Designing an antibody Fv against the ataxin-1 AXH domain

The target is the AXH domain of human ataxin-1, the protein whose polyglutamine expansion causes spinocerebellar ataxia type 1.

Target sequence: SPAAAPPTLPPYFMKGSIIQLANGELKKVEDLKTEDFIQSAEISNDLKIDSSTVERIEDSHSPGVAVIQFAVGEHRAQVSVEVLVEYPFFVFGQGWSSCCPERTSQLFDLPCSKLSVGDVCISLTLKNLKNG

Starting Fv: VH: QVQLQESGAGLVKPSETLSLTCGVAGGSISDYYWSWIRQPPGKGLEWIGEINSSEITRYNPSLKSRVTISVDTSKSQFSLKLSSVTAADTAVYYCARFSNDEDMGSALAYWGQGTLVTVSS VL: DIQMTQSPSILSASVGDRVTITCRASQSVLDELAWYQQKPGKAPTLVIYDATNLGSGVPSRFSGTESGTEFTLTISSLQPDDFATYYCQQLLMFPFTFGQGTKLEIK

Folding the sequences together gives this model.
């Protein structure tokens, strides 16, 4: 069956929202740069950068929803996700990007580029601990 | 242990299509990315592109208009076609497997021995 | 495209020397950097993956380091088998570009 449509978008992508970096620095979400992710991972023993490369972007059966196929991590595991077209991803070397940047910018007042095949999306995650 | 071997014509006329096949032995072709790389005589390495068993491809933008990479899982082979060749396409061509095994990170860990293709009248 | 610039282009050294080869990326590639060794007439072979990890069967005299966009390959005590051309390659963003190579020659 088709995947469930994603829920409402979280408000913390709104322009003006404050993020605290691993070094204690406060930054507005719209000012976040690739270097902030790199520095946070270098400083913290508990954080790592996860990367996923966009391999395919397709329209979903549901209007306003896209299906993105990623190659996740260095092992390039294949993962498909359904997201609202406005959902912002942070792209290495590019910044915030979505399937429909005009709608993302309107919704969050966030500068946003078009997400494209080949883009490397990044996030910070906690390193796995041995208590699984 | 996976083994790769390039095969195809070693001489190609200008403006024609260079066509190579990489045979894969000693391992599965599925679940991996397979790459083509070339090296002009006396020069460095150039990544041409890659393909996986679901036919997801990526090509070097410098060659994209002329390159086709394909896979035949039933024959455990993948192939390279490079159209409209010139003398600049003379090189040793290598096939390789992108490593995504749990024991190793991102790398081209397994290479064929290479085959020289000369573009000449 | 991410440019990978190696230095030096040619390095002359003697057996037993400690040698270091440098590769600089034009932008961050995280740790997605491999080093390869290539002898004349042969295919490249993997030396280092993920910037610092030894490939399978690679002698412990080889090591890799990463600092920002600068990567190094060090051979702690050069052996006769180590005279070859060395290439770096970034594997983060397409196209997966190689450095231009460093030829390590006997002095």
């Amino acid at each position: 069956s088709p995947a469930a449509a994603p829920p409402t978008l979280p408000p913390y992508f709104m322009k003006g929202s404050i993020i605290q970096l691993a070094n204690g620095e406060l930054k507005k979400v719209e000012d976040l740069k690739t270097e902030d992710f790199i520095q946070s991972a270098e400083i913290s023993n508990d954080l790592k950068i996860d990367s996923s490369t966009v391999e395919r972007i397709e329209d979903s059966h549901s209007p306003g929803v896209a299906v993105i196929q990623f190659a996740v991590g260095e092992h390039r595991a294949q993962v498909s996700v359904e997201v609202l077209v406005e959902y912002p991803f942070f792209v290495f070397g590019q910044g915030w990007s979505s399937c429909c940047p005009e709608r993302t910018s309107q919704l969050f007042d966030l500068p946003c580029s078009k997400l494209s095949v080949g883009d490397v999306c990044i996030s910070l995650t906690l390193k796995n601990l041995k208590n699984g | 242990q996976v083994q790769l071997q390039e095969s195809g014509a070693g001489l190609v006329k200008p403006s024609e299509t260079l066509s190579l096949t990489c045979g894969v032995a000693g391992g599965s072709i599925s679940d991996y990315y397979w790459s083509w790389i070339r090296q002009p005589p006396g020069k460095g390495l150039e990544w041409i592109g890659e393909i996986n068993s679901s036919e997801i491809t990526r090509y070097n933008p410098s060659l994209k208009s002329r390159v086709t990479i394909s896979v035949d899982t039933s024959k455990s082979q993948f192939s390279l076609k490079l159209s409209s060749v010139t003398a600049a396409d003379t090189a040793v061509y290598y096939c390789a497997r992108f490593s995504n095994d749990e024991d190793m990170g991102s790398a081209l860990a397994y290479w064929g021995q290479g085959t020289l293709v000369t573009v000449s009248s | 495209d991410i440019q990978m610039t190696q230095s030096p282009s040619i390095l002359s050294a003697s057996v037993g020397d400690r040698v270091t080869i440098t590769c600089r990326a034009s932008q961050s590639v995280l740790d997605e950097l491999a080093w390869y060794q290539q002898k004349p007439g042969k295919a490249p072979t993997l030396v280092i993956y993920d910037a610092t990890n030894l490939g399978s069967g690679v002698p412990s005299r080889f090591s890799g380091t990463e600092s920002g966009t600068e990567f190094t390959l060090t051979i702690s005590s050069l052996q006769p088998d180590d005279f070859a051309t060395y290439y770096c390659q970034q594997l983060l963003m397409f196209p997966f570009t190689f450095g231009q190579g460093t030829k390590l020659e006997i002095k």

The site spans several strands and loops, plus a helix residue. It has a polar region around target Glu55, Arg56, Glu74, His75, Arg76 and Gln78, and a hydrophobic patch around target Ile38, Ile49 and Phe92. Numbering runs sequentially along each chain and follows no antibody scheme. Every structure and outcome here is computed, and no binding is measured. The starting Fv is our first lead.

1. Problem: Does heavy-chain G105S enhance binding to the target? Solution: No, predicted binding is essentially unaltered. Glycine in CDR-H3 only grazes target Glu74, whereas serine rests against it and forms a hydrogen bond. That bond may merely replace one with water, and the mutation is left behind.

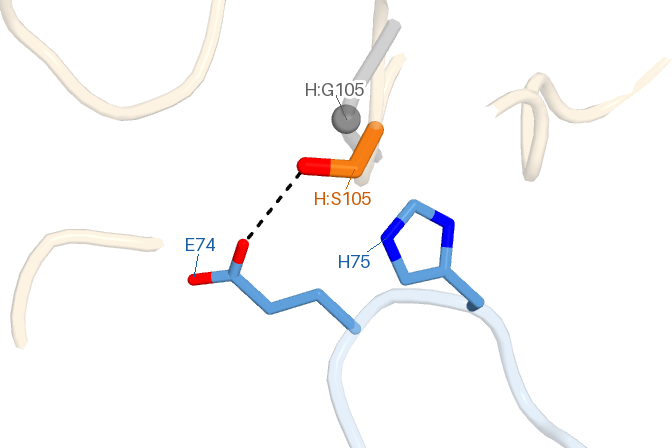
Heavy-chain G105S near target Glu74 and His75, with the old side chain gray, the new one orange and target residues blue. These views use one predicted model apiece and draw its polar contacts as dashes; the text goes by what most predictions agree on, which may be fewer bonds.

2. Problem: Is heavy-chain Y33L+I56E+R58H bad news for binding? Solution: No, the prediction is neutral news. In CDR-H1, Leu33 loses tyrosine's hydrogen bonds to target Glu55 and Gln78 but still lies against target Arg76. In CDR-H2, Glu56 trades packing against target Glu55 for a salt bridge with target Arg56. His58 hydrogen-bonds to target Glu55, where arginine reaches the backbone of target Val54. Gains and losses may cancel, and the current lead stands.

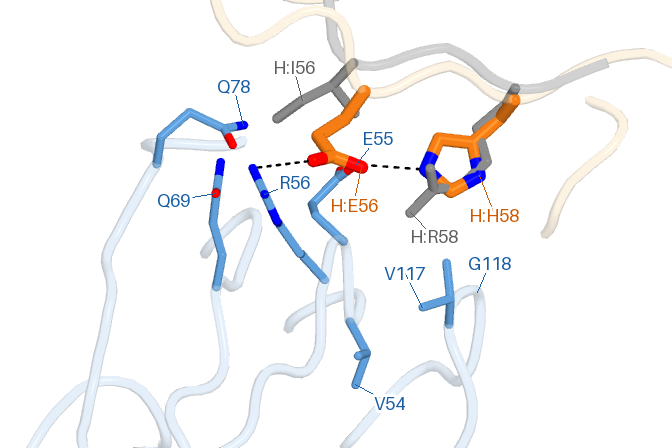
Heavy-chain I56E+R58H with target Val54, Glu55, Arg56 and Gln69.

3. Problem: Does heavy-chain E50Q+D101L + light-chain L92R show enhanced affinity over the current lead? Solution: No, predicted affinity is greatly diminished. In the lead, heavy-chain Glu50 forms a salt bridge with target Arg76, the heavy-chain Asp101 backbone bonds to target His75, and light-chain Leu92 meets target Phe92. The variant cannot be placed reliably and is dropped. Removing a charge pair or putting charge on a hydrophobic patch could each hurt.

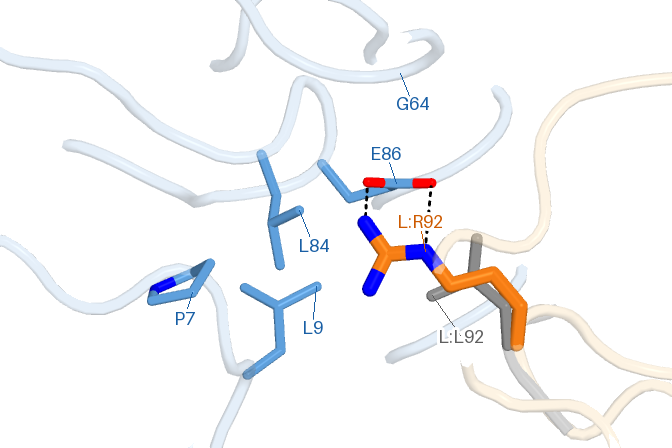
Light-chain L92R, binders overlaid, with target Pro7, Leu9, Leu84 and Glu86.

4. Problem: Does heavy-chain M104S make the Fv bind better? Solution: No, modelled binding stays about the same. This CDR-H3 methionine only brushes target His75, and serine finds no lasting partner, so there seems little to lose here. Methionine stays.

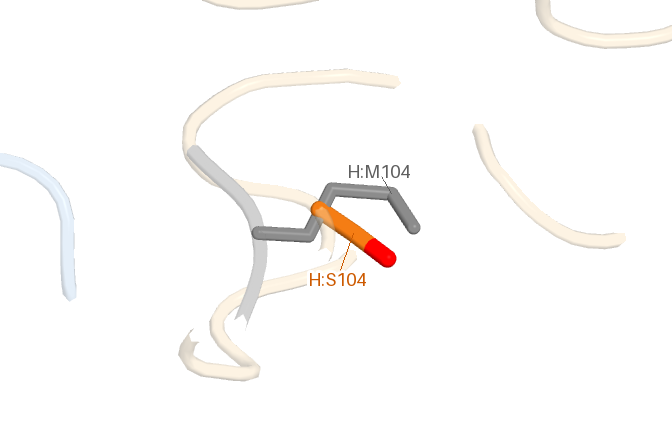
Heavy-chain M104S, with no target residue close enough to draw.

5. Problem: If light-chain S28L were made, would binding suffer? Solution: Yes, it is predicted to suffer. In CDR-L1, leucine keeps serine's contact with target Phe92 and adds target Glu35. However, light-chain Leu30 leaves target Ile49, and heavy-chain Ser106 loses its bond to the target Glu74 backbone. The extra bulk may shift the fit, and serine is kept.

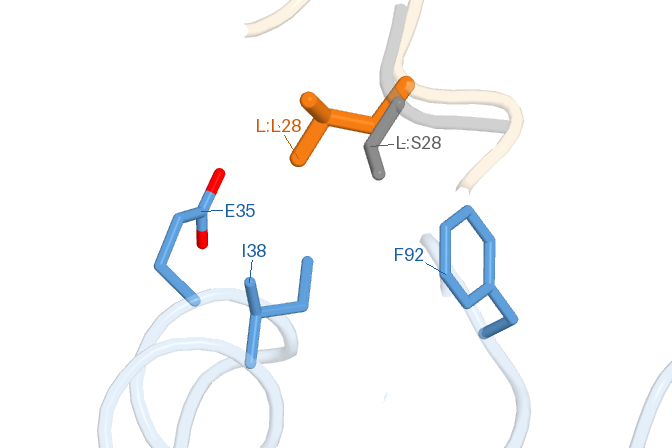
Light-chain S28L with target Glu35, Ile38 and Phe92.

6. Problem: Would swapping the current lead for heavy-chain Y33Q improve our hit? Solution: No, it is a large predicted setback. Tyrosine hydrogen-bonds to target Glu55 and Gln78 while leaning on target Arg76; with glutamine, no dependable binding arrangement emerges. Since leucine is tolerated alongside other mutations in step 2, nonpolar packing may be what glutamine fails to supply. Tyrosine stays.

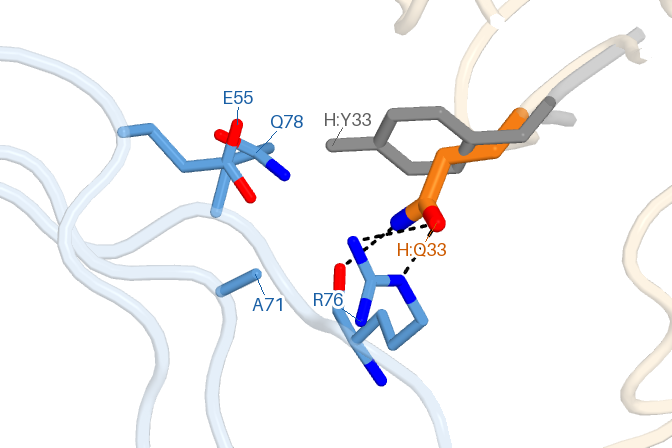
Heavy-chain Y33Q with target Glu55, Ala71, Arg76 and Gln78.

7. Problem: Does heavy-chain N52Y enhance binding? Solution: Yes, it enhances predicted binding. Asparagine in CDR-H2 hardly reaches target Gln78, while the larger tyrosine settles against it. Nearby, heavy-chain Glu55 gains a salt bridge with target Arg56. The ring plausibly fills spare room, and this variant becomes the current lead.

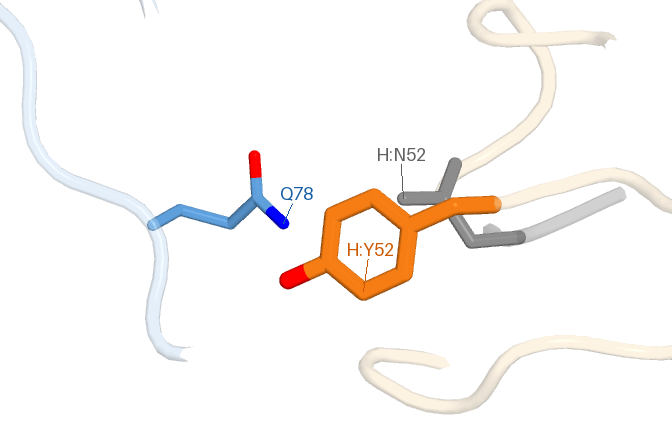
Heavy-chain N52Y with target Gln78.

8. Problem: Frankly, is heavy-chain D101Q bad news? Solution: No, the computed effect is neutral. Aspartate now only skims target His75, whereas glutamine contacts it and makes a backbone hydrogen bond. Heavy-chain Arg58 loses its bond to target Val54, perhaps offsetting the gain. The lead is unchanged.

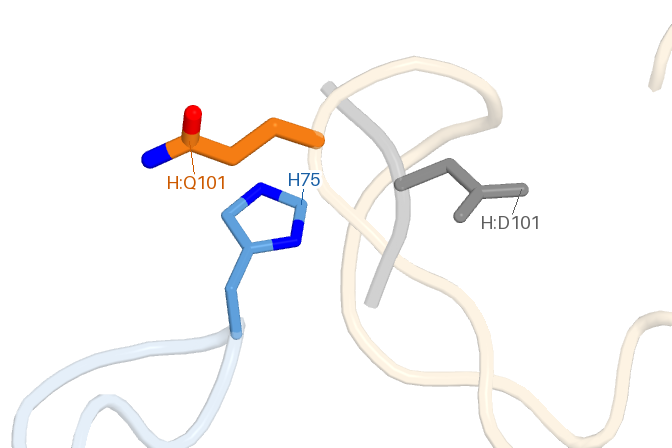
Heavy-chain D101Q with target His75.

9. Problem: Does heavy-chain Y33W+E50Y+F98Y show enhanced affinity over the current lead? Solution: No, expected affinity is sharply diminished. All three original residues engage target Arg76, two through packing and one through charge. Larger rings and a lost salt bridge could spoil that arrangement, but the variant's placement is too uncertain to tell. It is discarded.

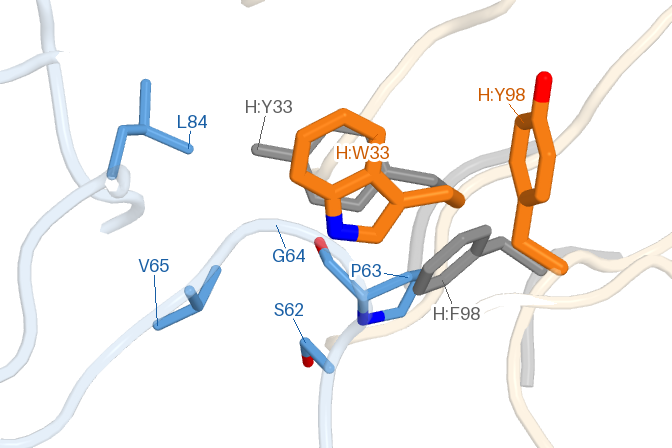
Heavy-chain Y33W+F98Y, binders overlaid, with target Ser62, Pro63, Val65 and Leu84.

10. Problem: Does heavy-chain F98V+D101I + light-chain L30F make the Fv bind better? Solution: No, it is predicted to bind far worse. In the lead, heavy-chain Phe98 presses on target Arg76, heavy-chain Asp101 grazes target His75, and light-chain Leu30 meets target Ile49 and Phe92. The new contacts cannot be trusted, and no single mutation can be blamed. None is kept.

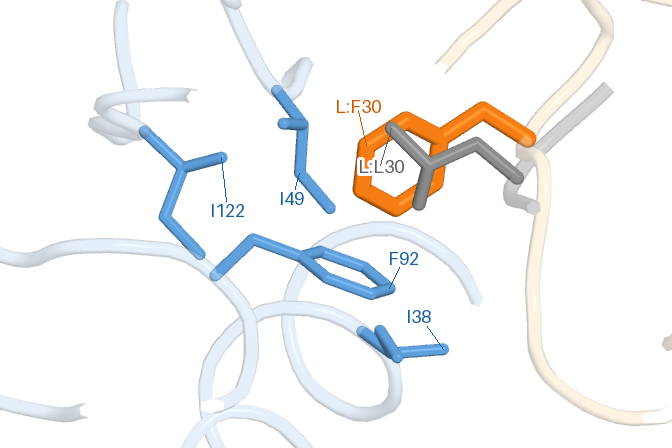
Light-chain L30F with target Ile38, Ile49, Phe92 and Ile122.

11. Problem: If heavy-chain Y33Q+D101T+E102T were made, would binding suffer? Solution: Yes, modelled binding suffers severely. The two CDR-H3 acids scarcely touch target His75, whereas the tyrosine holds target Glu55, Arg76 and Gln78. No reliable complex emerges, and step 6 suggests Y33Q is enough to explain that. The lead stands.

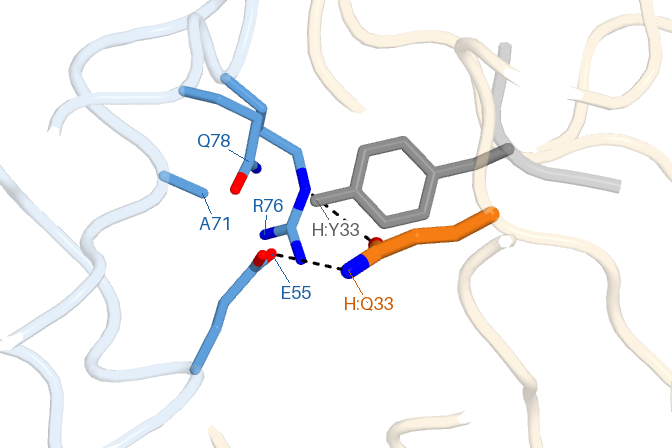
Heavy-chain Y33Q beside target Glu55, Ala71, Arg76 and Gln78.

12. Problem: Would switching to heavy-chain T57I+G105S + light-chain M93Q improve our hit? Solution: Yes, it is a predicted improvement. Neither heavy-chain position holds the target firmly before or after, and light-chain Gln93, like methionine, just brushes target Phe92 and Val120. Heavy-chain Ser106 gains packing against target Glu74, but the contacts explain little and single out no mutation. All three enter the current lead.

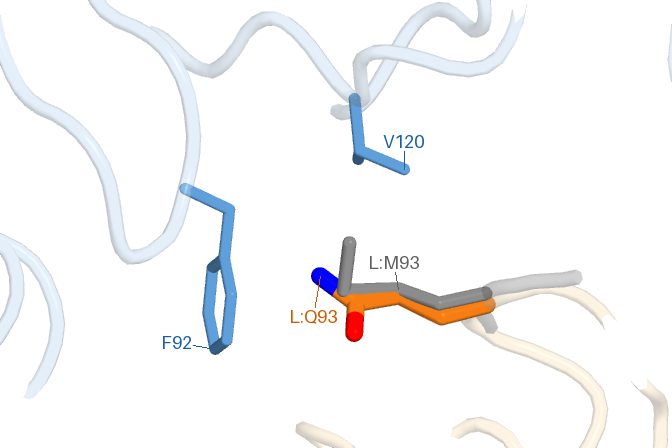
Light-chain M93Q with target Phe92 and Val120.

13. Problem: Does heavy-chain W34P+S54N+M104L enhance binding? Solution: No, it reduces predicted binding. Heavy-chain Met104 now rests on target His75 and makes a backbone hydrogen bond to it; leucine does neither. The other two positions lack stable target contacts in either form, though proline might distort the backbone beside heavy-chain Tyr33, which loses its bond to target Glu55. The causes cannot be separated, and the set is dropped.

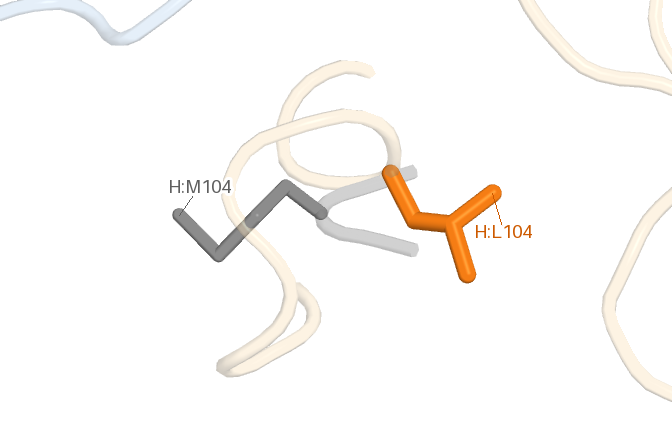
Heavy-chain M104L, binders overlaid, with no target residue close enough to draw.

14. Problem: Is light-chain L30F on its own bad news? Solution: Yes, computed binding suffers. Phenylalanine keeps leucine's contacts with target Ile38, Ile49 and Phe92 and adds target Ile122, while heavy-chain Glu55 loses packing against target Arg56. The contacts give no clear cause, though the rigid ring may nudge the Fv out of its best fit. Leucine stays.

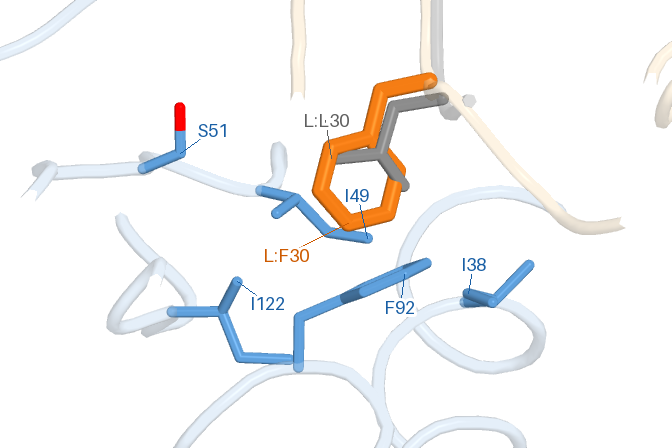
Light-chain L30F among target Ile38, Ile49, Ser51, Phe92 and Ile122.

15. Problem: Does heavy-chain Y52N show enhanced affinity over the current lead? Solution: No, predicted affinity is diminished. Restoring asparagine leaves only a glancing contact with target Gln78, and heavy-chain Glu55 loses its salt bridge with target Arg56. This mirrors step 7, so tyrosine remains.

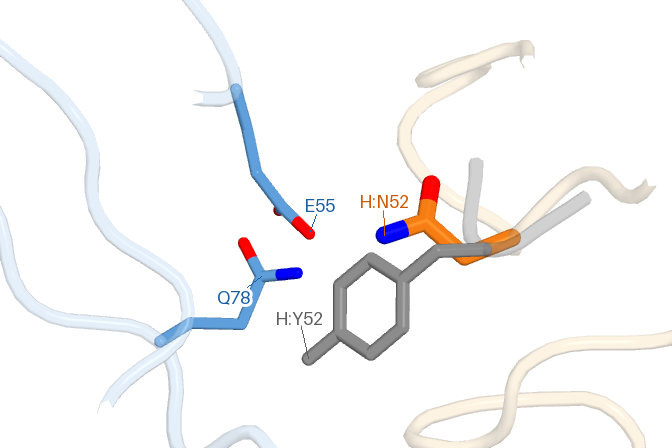
Heavy-chain Y52N with target Glu55 and Gln78.

16. Problem: Does light-chain S28V make the Fv bind better? Solution: No, expected binding stays about the same. Valine retains serine's contact with target Phe92 and adds target Ile38. Being smaller than the leucine of step 5, it may fit without disturbing its neighbours. The lead keeps serine.

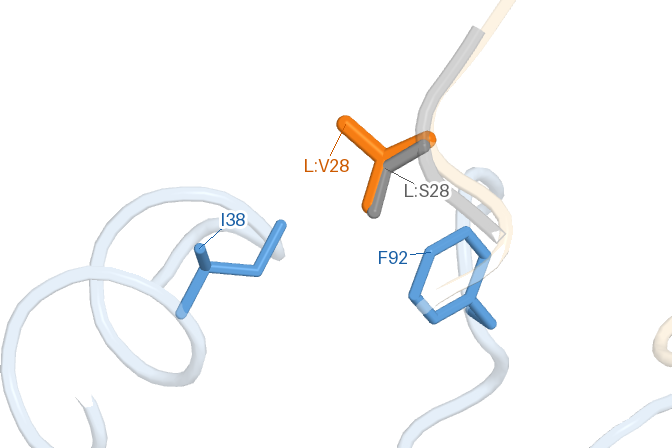
Light-chain S28V with target Ile38 and Phe92.

17. Problem: If heavy-chain F98D were made, would binding suffer? Solution: Yes, it is predicted to suffer. Aspartate replaces this CDR-H3 ring's packing against target Arg76 with a salt bridge, and heavy-chain Ser106 lets go of target Glu74. That arginine already pairs with heavy-chain Glu50, so a broad nonpolar surface may serve it better than another acid. Phenylalanine stays.

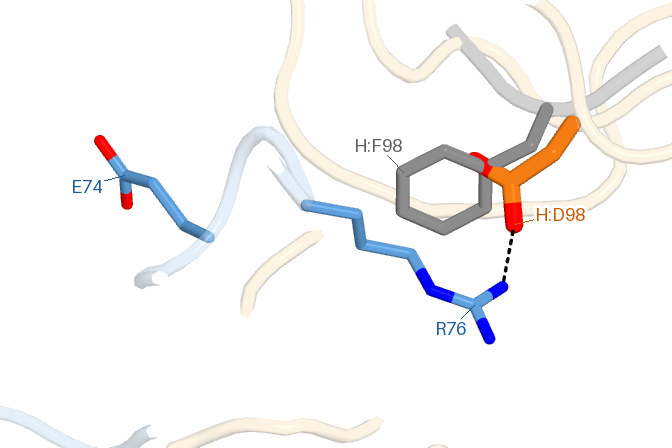
Heavy-chain F98D with target Glu74 and Arg76.

18. Problem: Would swapping the current lead for heavy-chain R58N improve our hit? Solution: Yes, the prediction is an improvement. Arginine forms a salt bridge with target Glu55 and bonds to the nearby target backbone, whereas asparagine only skims target Glu55, Arg76 and Val117. Meanwhile, heavy-chain Tyr33 gains packing against target Glu55, and heavy-chain Ile56 against target Gln69. The shorter side chain may let its neighbours sit closer. This becomes the current lead.

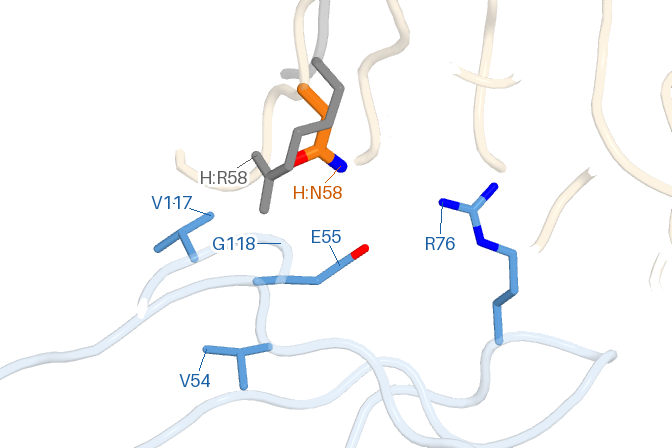
Heavy-chain R58N with target Val54, Glu55, Arg76 and Val117.

19. Problem: Does heavy-chain Y33Q+I56Y + light-chain Q93Y enhance binding? Solution: No, it greatly reduces predicted binding. In the lead, heavy-chain Tyr33 holds target Glu55, Arg76 and Gln78, heavy-chain Ile56 meets target Glu55 and Gln69, and light-chain Gln93 is peripheral. The variant finds no trustworthy placement and is dropped. Y33Q is again the likely cause, though the new tyrosines may contribute.

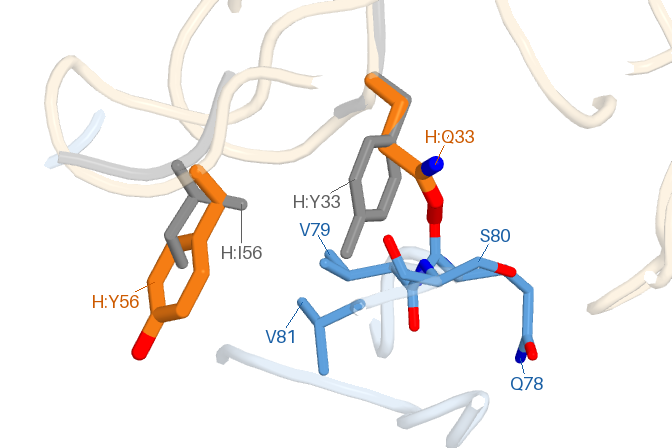
Heavy-chain Y33Q+I56Y, binders overlaid, with target Gln78, Val79, Ser80 and Val81.

The best design is the lead from step 18, carrying heavy-chain N52Y+T57I+R58N+G105S + light-chain M93Q. It is predicted to bind far better than the starting Fv, with a confidently modelled interface.

Final Fv: VH: QVQLQESGAGLVKPSETLSLTCGVAGGSISDYYWSWIRQPPGKGLEWIGEIYSSEIINYNPSLKSRVTISVDTSKSQFSLKLSSVTAADTAVYYCARFSNDEDMSSALAYWGQGTLVTVSS VL: DIQMTQSPSILSASVGDRVTITCRASQSVLDELAWYQQKPGKAPTLVIYDATNLGSGVPSRFSGTESGTEFTLTISSLQPDDFATYYCQQLLQFPFTFGQGTKLEIK

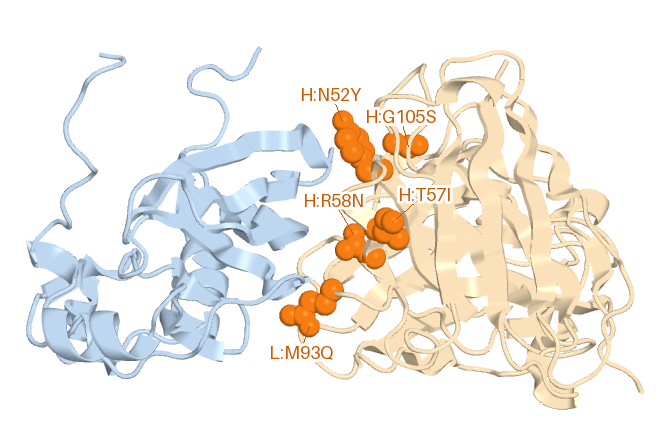
The final complex, with the target pale blue, the binder pale orange and side chains that differ from the start as orange spheres.

What, then, does this target want? The predictions favor surrounding target Arg76 with the rings of heavy-chain Tyr33, heavy-chain Phe98 and light-chain Phe96, with heavy-chain Glu50 supplying the opposite charge. They also favor heavy-chain Tyr52 against target Gln78, an acid at heavy-chain position 55 facing target Arg56, and a compact asparagine at heavy-chain position 58. Around target Phe92, the favored design keeps light-chain Leu30 and Leu92 and a small residue at light-chain position 28.

The predictions argue against glutamine at heavy-chain position 33, aspartate at heavy-chain position 98, leucine at light-chain position 28 and phenylalanine at light-chain position 30. An added contact or salt bridge is no guarantee of better predicted binding, so judge each mutation by what happens to its neighbours as well.